Q: The target is a DivIVA domain-containing protein from Bacillales.

Target sequence: MFSRKKEARYAAGLNFDIENVEPFLHQVSRDFLDSGFNNKEIEGILSEIHLMKEDHEQKELGTFEVIFKGKPTNIRIIAEIHIEDDSKEVVLYFYSVKKLVKKIDKLMMQIGEELY

Starting antibody Fv, numbered sequentially along each chain: VH: EVQLQESGPSLVKPSQTLSLTCSVTGDSITSRYWSWIRKFPGNKLEYMGYIRYDGETFYHPSLKSRISITRDTSKNQYYLQLNSVTTEDTATYYCARLLSSYWGQGTSVTVSS VL: DIVLTQSPATLSVTPGDSVSLSCRASQSVSRMLHWYQQKSHESPRLLIKYASRLYSGIPSRFSGSGSGTDFTLSINSVETEDFGMYFCQQKMYHDITFGGGTKLEIK

Modelled complex:
Amino acid sequence: MFSRKKEARYAAGLNFDIENVEPFLHQVSRDFLDSGFNNKEIEGILSEIHLMKEDHEQKELGTFEVIFKGKPTNIRIIAEIHIEDDSKEVVLYFYSVKKLVKKIDKLMMQIGEELY
Amino acid sequence: EVQLQESGPSLVKPSQTLSLTCSVTGDSITSRYWSWIRKFPGNKLEYMGYIRYDGETFYHPSLKSRISITRDTSKNQYYLQLNSVTTEDTATYYCARLLSSYWGQGTSVTVSS
Amino acid sequence: DIVLTQSPATLSVTPGDSVSLSCRASQSVSRMLHWYQQKSHESPRLLIKYASRLYSGIPSRFSGSGSGTDFTLSINSVETEDFGMYFCQQKMYHDITFGGGTKLEIK
């Protein structure tokens, strides 16, 4: 079974050390959203990622309503963990409207150039 | 040490079903993701699909109508079935752990009258 | 589907040369691009994960770069054991595809 048809718009991925997930979500909120992720949502995301334990395990973290350019907009987030040499990293896939996903993807690539 | 080995027929007639087995040792198929990949004459690779640690499957859209991946956890084996084969299905078939260097040796399958 | 286009199709070199192999994606895959090597009569082996991360046990003469749609695998000072096929692969969630391959052969 493949991805949902509603979410076939765009996907972006990023490979994180787990400690970088929360700062990234805050940066997306600051840079792109009029109203972004709240503390409960971020705590829930982090809690779900910490419970994941199989290499390449994928889990839908939820669909979050944010305000993007003045409009209520949904972001669906899927986590995928990667385990290598006893370290756990996470890839986040963001499904939303095209303009928002392109902004998130640009930020991911900018951060990747600085980190890798 | 993780090892994968393909087994099955080397010759299949058009319109029949190709059935292959991957035997896994050194790791459990109830963890991670387990793939089938094929390499055509001309050295082109095609990702066919996977079965997850919990038995859920994913198939390449071009194959979805004719492919099935199943498993037997008591034997630590997983299987490929490809229905209604044609000569275009002639390839070397590999089983592999997803995104790793743990691949079987490959098994050559010819589809011919 | 995300199409990966590798170039050149064939690259003929002398041992000691340094080379670059290209992989271009039809849409952004961020850094979710991986490189495999397949020598004659062998199964593929993973060289590079996530565009630039060298896989365990792979010689440091291999390196990867790029993000988004344009990716490069570089081999600094090709050795005789490096000849064979090179494939890029992307994995965006469930979408998994291979490039068409580049054959690295001795001149």
């Amino acid at each position: 079974m493949f991805s949902r048809k509603k979410e076939a718009r765009y996907a972006a991925g990023l490979n994180f050390d787990i400690e970088n997930v929360e700062p990234f979500l805050h940066q997306v909120s600051r840079d792109f959203l009029d109203s972004g992720f709240n503390n409960k949502e971020i705590e829930g995301i982090l809690s779900e990622i910490h419970l994941m334990k199989e290499d390449h395990e994928q889990k839908e973290l939820g669909t979050f309503e944010v305000i993007f350019k003045g409009k209520p907009t949904n972001i669906r987030i899927i986590a995928e963990i990667h385990i290598e040499d006893d370290s756990k990293e996470v890839v986040l896939y963001f499904y939303s409207v095209k303009k928002l996903v392109k902004k998130i993807d640009k930020l991911m690539m900018q951060i990747g150039e600085e980190l890798y | 040490e993780v090892q994968l080995q393909e087994s099955g027929p080397s010759l299949v007639k058009p319109s029949q079903t190709l059935s292959l087995t991957c035997s896994v040792t050194g790791d459990s198929i109830t963890s991670r993701y387990w793939s089938w990949i094929r390499k055509f004459p001309g050295n082109k690779l095609e990702y066919m699909g996977y079965i997850r640690y919990d038995g859920e499957t994913f198939y390449h859209p071009s194959l979805k109508s004719r492919i099935s991946i199943t498993r037997d956890t008591s034997k630590n084996q997983y299987y490929l079935q490809l229905n209604s084969v044609t000569t275009e299905d002639t390839a070397t078939y590999y089983c592999a752990r997803l995104l790793s260097s743990y691949w079987g040796q490959g098994t050559s399958v010819t589809v011919s009258s | 589907d995300i199409v990966l286009t590798q170039s050149p199709a064939t690259l003929s070199v002398t041992p000691g040369d340094s080379v670059s192999l290209s992989c271009r994606a039809s849409q952004s895959v961020s850094r979710m691009l991986h490189w495999y090597q397949q020598k004659s009569h062998e199964s593929p082996r993973l060289l590079i994960k996530y565009a630039s991360r060298l896989y365990s046990g792979i010689p440091s003469r291999f390196s990867g770069s790029g993000s988004g749609t344009d990716f490069t695998l570089s081999i600094n000072s090709v050795e005789t054991e490096d000849f064979g096929m090179y494939f890029c692969q992307q994995k965006m969630y469930h979408d998994i595809t291979f490039g068409g391959g580049t054959k690295l052969e001795i001149k």

All structures and binding effects here are computed, not measured.

Is the binder predicted to be worse after VL V29L?

A: Yes, it binds worse in the prediction. V29, in CDR-L1, has no steady contact with the target, and with leucine the complex cannot be modelled reliably. No lost contact explains this, and the starting design remains the template.

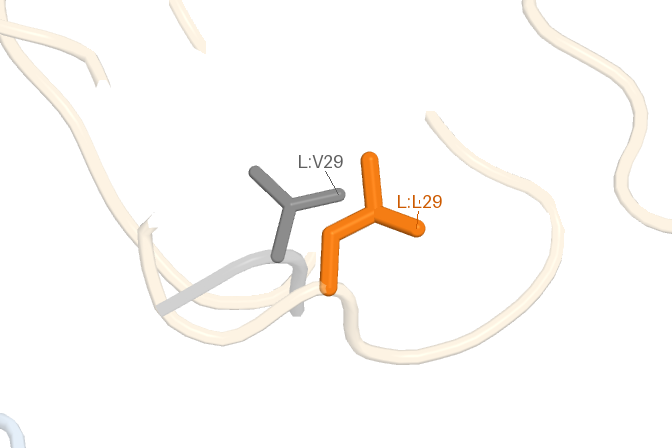
VL V29L, with the old side chain gray and the new one orange; target residues would be blue, but none is close enough to be drawn. These views use one predicted model apiece and draw its polar contacts as dashes; the text counts only contacts that most of the models share.

Q: Would VH R32V/VL R53H hurt the binder's grip on the target?

A: Yes, predicted binding weakens greatly. VH R32, in CDR-H1, only brushes target E54 and D55, but VL R53, in CDR-L2, forms a salt bridge with target E89 and hydrogen-bonds to target Y116. The variant has no dependable pose. Histidine is shorter and mostly uncharged, so it may fail to replace that bridge, though either edit could be responsible.

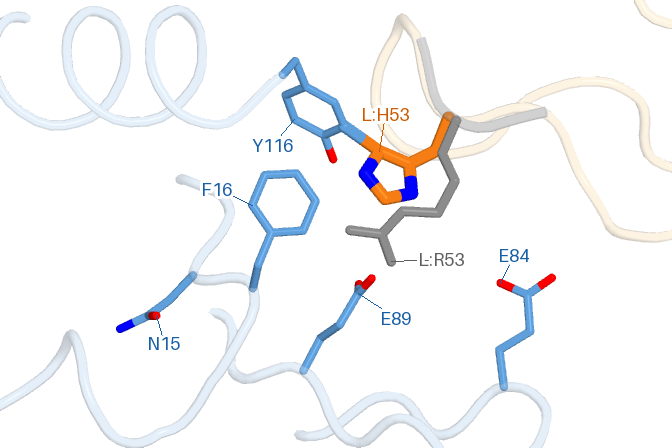
VL R53H, with target N15, E84, E89 and Y116.

Q: Would you expect VH Y59N to destabilise the complex?

A: No, stability likely stays about the same. Neither residue at this CDR-H2 position touches the target steadily. Elsewhere, VL R53 gains a salt bridge with target E84 and VL M92 loses touch with target A11. The template is unchanged.

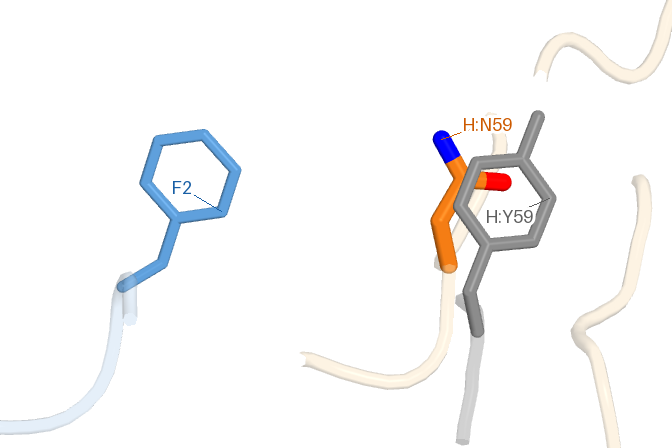
VH Y59N, with target F2.

Q: Does VL Y93L outperform the template at binding?

A: Yes, it is predicted to outperform, and it becomes the template. In CDR-L3, the tyrosine lies against target Q58, I78 and Y93, with a backbone hydrogen bond to the last. Leucine loses that bond but keeps those neighbours and adds target Y95. A compact, branched side chain may fit this largely hydrophobic strand surface better than a ring. VL R53 also gains a bridge to target E84 while losing its hydrogen bond to target Y116.

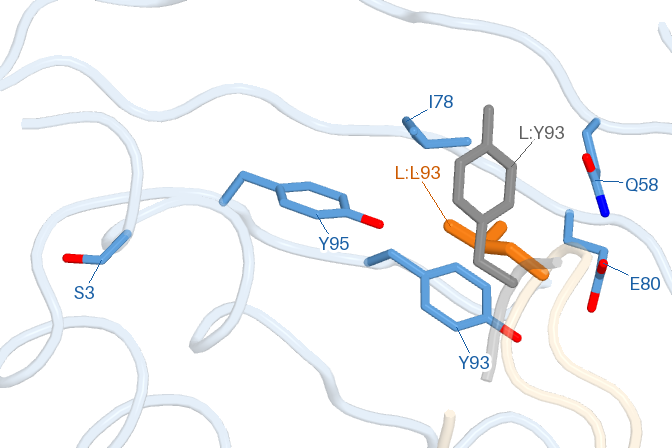
VL Y93L, with target Q58, I78, Y93 and Y95.

Q: Is VH S31V/VL K91N a stronger binder than the template?

A: No, it is predicted to be far weaker. VH S31 just grazes target E54, whereas VL K91, in CDR-L3, rests against target H56 and pairs with the charge of target E80. No convincing pose emerges afterwards. Short, neutral asparagine cannot make that salt bridge, which is a plausible cause, although the edits are not separated.

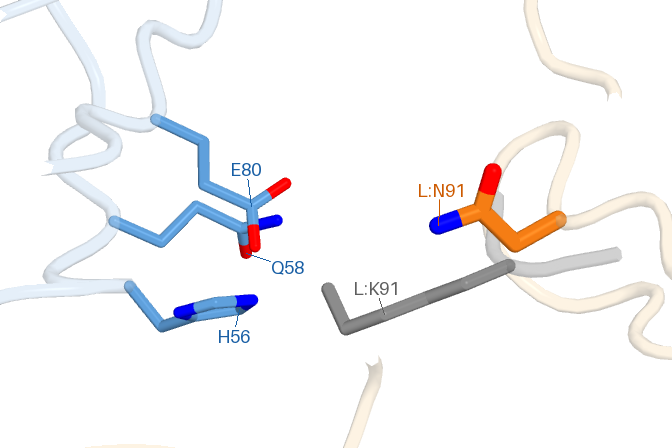
VL K91N, with target H56, Q58 and E80.

Q: Is the binder predicted to be worse after VL V29L/S30G?

A: No, it is modelled as binding better, and both edits join the template. S30 gives up a hydrogen bond to the backbone of target A11. G30 lightly touches target G13 and D105, L29 now brushes target G13, and VL R53 loses its bridge to target E84. These contacts hardly explain a gain. Since V29L alone fared worse on the earlier template, glycine may give the loop the room or flexibility to accommodate leucine.

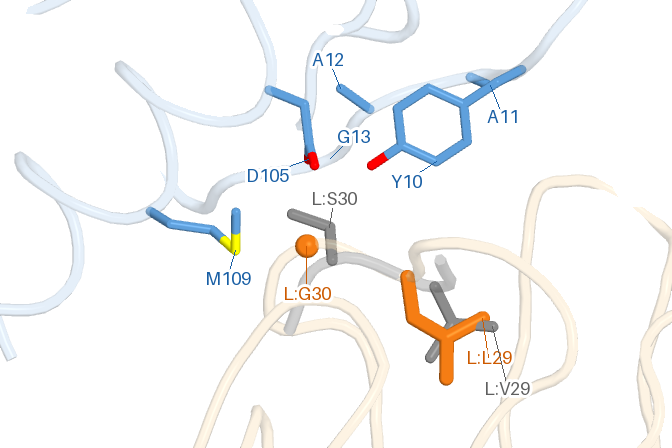
VL S30G and V29L, with target A11, A12, G13 and D105.

Q: Would VL L29Y/L93F hurt the grip?

A: Yes, it would weaken predicted binding sharply. L29 sits lightly by target G13, while L93 nestles among target Q58, I78, Y93 and Y95, with a backbone hydrogen bond to Q58. With aromatic rings at both positions, the binder cannot be placed with confidence. Crowding at either site is possible.

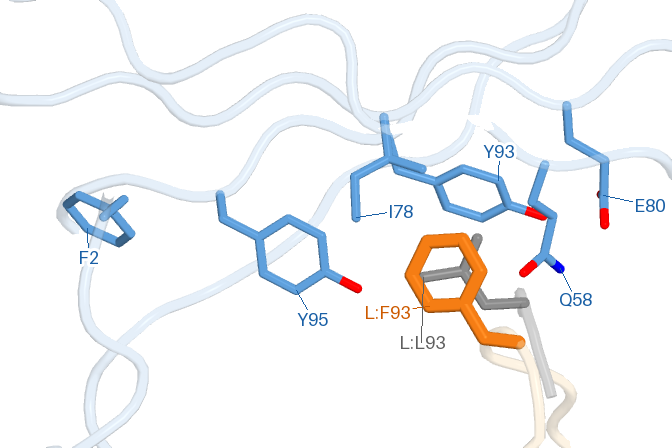
VL L93F, with target Q58, I78, Y93 and Y95.

Q: Would you expect VH E56D/VL L93Y to destabilise the complex?

A: Yes, it is likely much less stable. VH position 56, in CDR-H2, makes no lasting contact either way. The restored VL tyrosine forms backbone hydrogen bonds to target Q58 and Y93, but loses leucine's side-chain packing with target Y93 and Y95. That agrees with the earlier preference for leucine, although E56D may contribute.

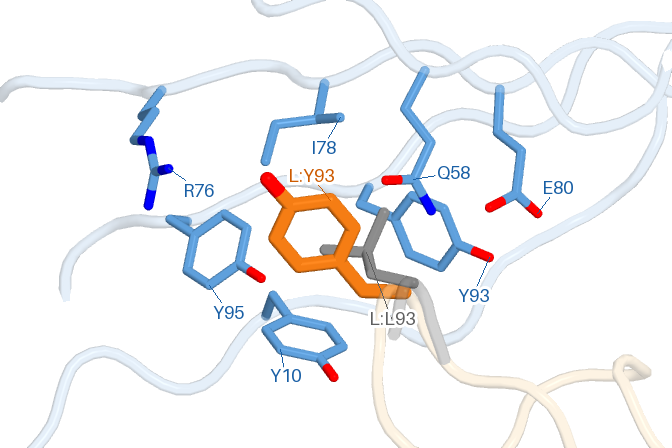
VL L93Y, with target Q58, I78, Y93 and Y95.

Q: Does VL L29Q/G30L outperform the template?

A: No, it underperforms by a wide margin in the prediction. Q29 loses the light touch on target G13, while L30 presses against target A12, G13, L14, M108 and M109. Meanwhile VL S28 loses its hydrogen bond to target D105, and VL R31 and S67 part from target G112 and M109 respectively. The bulk at VL 30 may gain its own contacts by displacing its neighbours.

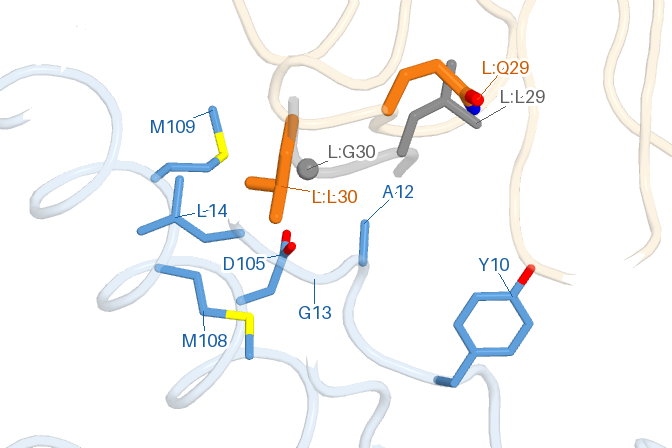
VL G30L and L29Q, with target A12, G13, L14, D105, M108 and M109.

Q: Is VH L98F/VL S52R a stronger binder than the template?

A: No, it is computed to be weaker. In CDR-H3, phenylalanine leans on target H56 as leucine does. In CDR-L2, serine scarcely reaches target Y116, while arginine lies against it and forms a salt bridge with target E113. However, VL Y50 loses contact with target N15, and VL S67 with target M109. The new bridge may not make up for those losses, or the bulkier F98 may fit poorly.

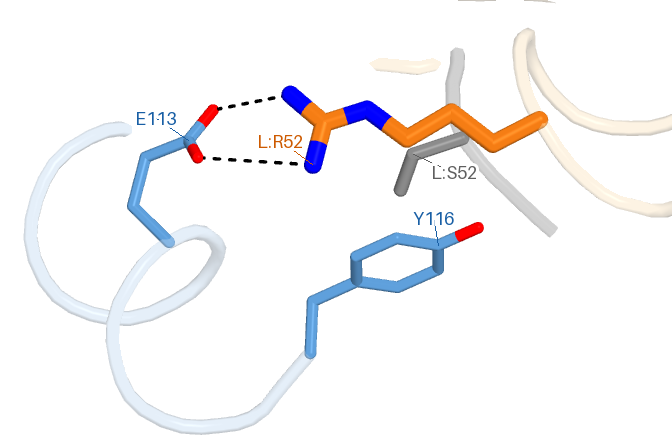
VL S52R, with target E113 and Y116.

Q: Is the binder predicted to be worse after VL L29V/K91R?

A: Yes, its predicted binding is far worse. V29 no longer brushes target G13. R91 keeps the salt bridge with target E80 and hydrogen-bonds to target H56, where lysine simply rests against it. The contacts do little to explain so large a drop. Either leucine matters beside G30, or arginine's broader tip suits the site poorly, or both.

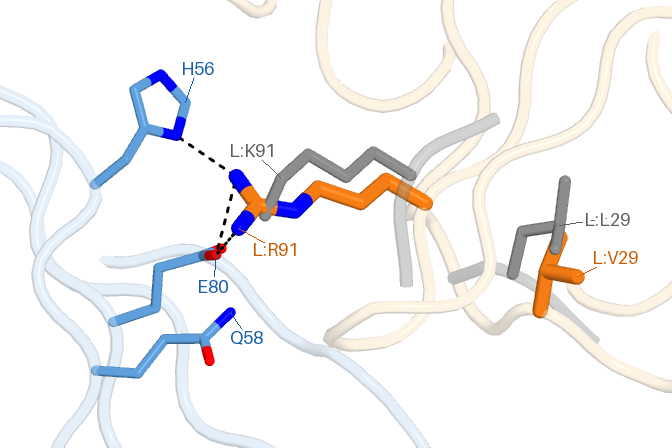
VL K91R and L29V, with target H56, Q58 and E80.

Q: Would VL S28F/R31Q hurt the grip?

A: No, it would improve predicted binding, and this becomes the template. F28 trades serine's hydrogen bond to target D105 for broad contact with target Y10, A12, V101, K102 and D105, spanning strand and helix. Q31 leaves target G112 and Y116, stays against L14, and hydrogen-bonds to the backbone of target N15. The backbones of VL Q31 and L29 both now bond to that of target G13.

VL M32 also gains target Y93 and VH R32 settles against target D55, though VL L93 loses target Y95. Ring burial and backbone pairing could both help, so neither edit gets sole credit.

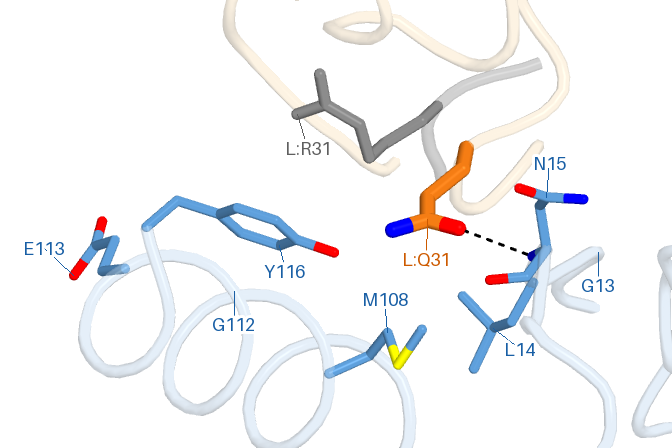
VL R31Q, with target G13, L14, N15, G112 and Y116.

Q: Would you expect VL M32Q/L93G to destabilise the complex?

A: Yes, it is likely destabilised severely. M32, in CDR-L1, covers target G13, V91 and Y93. Glutamine hydrogen-bonds to target N15 and the G13 backbone but abandons V91 and Y93. G93 only skims target Q58 and Y93, losing I78 and the backbone bond. VL F28 also loses target A12, and VL Y55 its hydrogen bond to target E84. The new polar contacts probably cannot repay the lost hydrophobic packing.

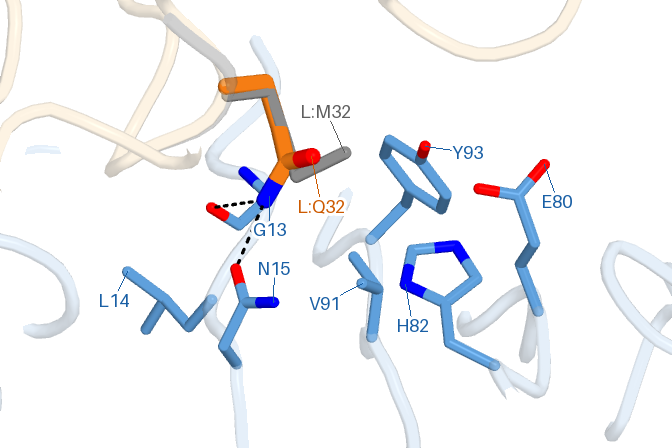
VL M32Q, with target G13, N15, V91 and Y93.

Q: Does VL L29S/L93F outperform the template?

A: No, it is predicted to underperform badly. S29 keeps the backbone bond to target G13. F93 retains target Q58, I78 and Y93 and adds Y95, but loses the backbone hydrogen bond to Y93. Touching Y95 evidently does not guarantee a gain. The ring may fit awkwardly or serine may support the loop less well, but the contacts do not settle it.

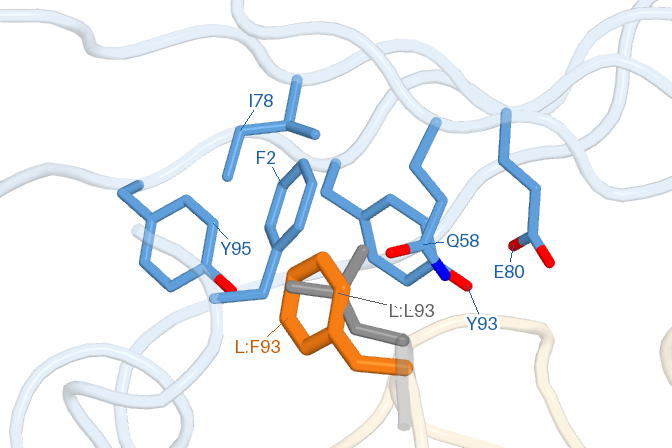
VL L93F, with target Q58, I78, Y93 and Y95.

Q: Is VL G30A/Q31V a stronger binder than the template?

A: No, it is far weaker as modelled. A30 presses on target A12 and D105, which glycine only grazes. V31 keeps the backbone bond to target G13 and the contact with L14, and adds target M109, but it cannot make glutamine's hydrogen bond to target N15. VL L29 also loses its backbone bond to target G13. Even a methyl group at VL 30 may unsettle this pairing, though valine could be responsible too.

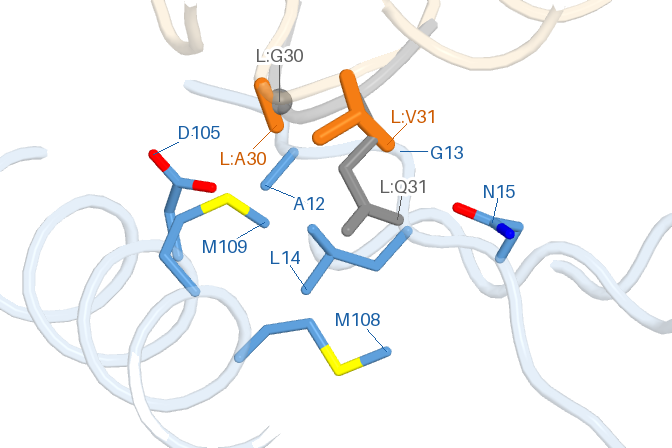
VL Q31V and G30A, with target A12, G13, L14, N15, D105 and M109.

Q: Is the binder predicted to be worse after VH Y33N/VL D95N?

A: No, it is expected to bind better, and both edits are kept. VH Y33, in CDR-H1, lies against target H56 and hydrogen-bonds to its backbone. N33 instead bonds to both the backbone and side chain of target D55, so a small amide seems to suit this acidic loop. VL position 95, in CDR-L3, has no steady contact either way, but removing a negative charge could help against an acidic target.

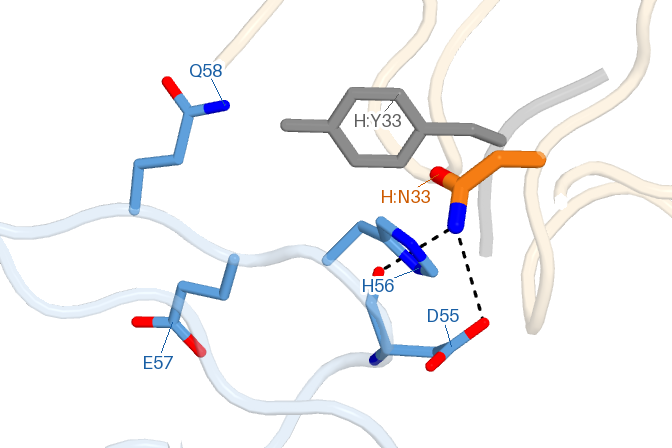
VH Y33N, with target D55, H56 and E57.

Q: Which design is best overall?

A: The one from that last round, carrying VH Y33N and VL S28F/V29L/S30G/R31Q/Y93L/D95N. It is predicted to bind far better than the start, with a confidently modelled interface.

Final design: VH: EVQLQESGPSLVKPSQTLSLTCSVTGDSITSRNWSWIRKFPGNKLEYMGYIRYDGETFYHPSLKSRISITRDTSKNQYYLQLNSVTTEDTATYYCARLLSSYWGQGTSVTVSS VL: DIVLTQSPATLSVTPGDSVSLSCRASQFLGQMLHWYQQKSHESPRLLIKYASRLYSGIPSRFSGSGSGTDFTLSINSVETEDFGMYFCQQKMLHNITFGGGTKLEIK

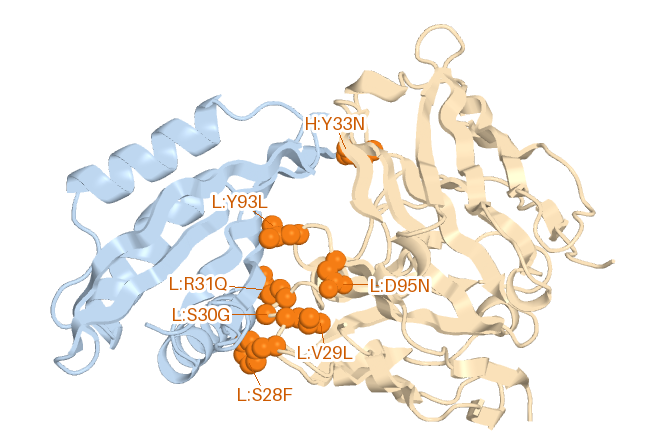
The final complex, with the target pale blue, the binder pale orange and side chains that differ from the start as orange spheres.

Q: What does this target want from a binder?

A: The predictions favor a CDR-L1 that pairs with the backbone around target G13. That means an aromatic ring at VL 28 between strand and helix, leucine with glycine at VL 29 and 30, and a glutamine at VL 31 that reaches target N15. They also favor flexible or branched hydrophobic side chains over the target's strands: VL M32 on target V91 and Y93, and VL L93 on target Q58, I78 and Y93.

Acidic residues find polar or positive partners in the best model. VL K91 meets target E80, VL R53 meets target D17 and E89, VL Y55 meets target E84, and VH R32 and N33 meet target D55.

The predictions argue against any side chain at VL 30, rings or glycine at VL 93, a polar residue at VL 32, and replacing VL K91 or R53. Most of that evidence comes from paired edits, so the role of each position remains an inference.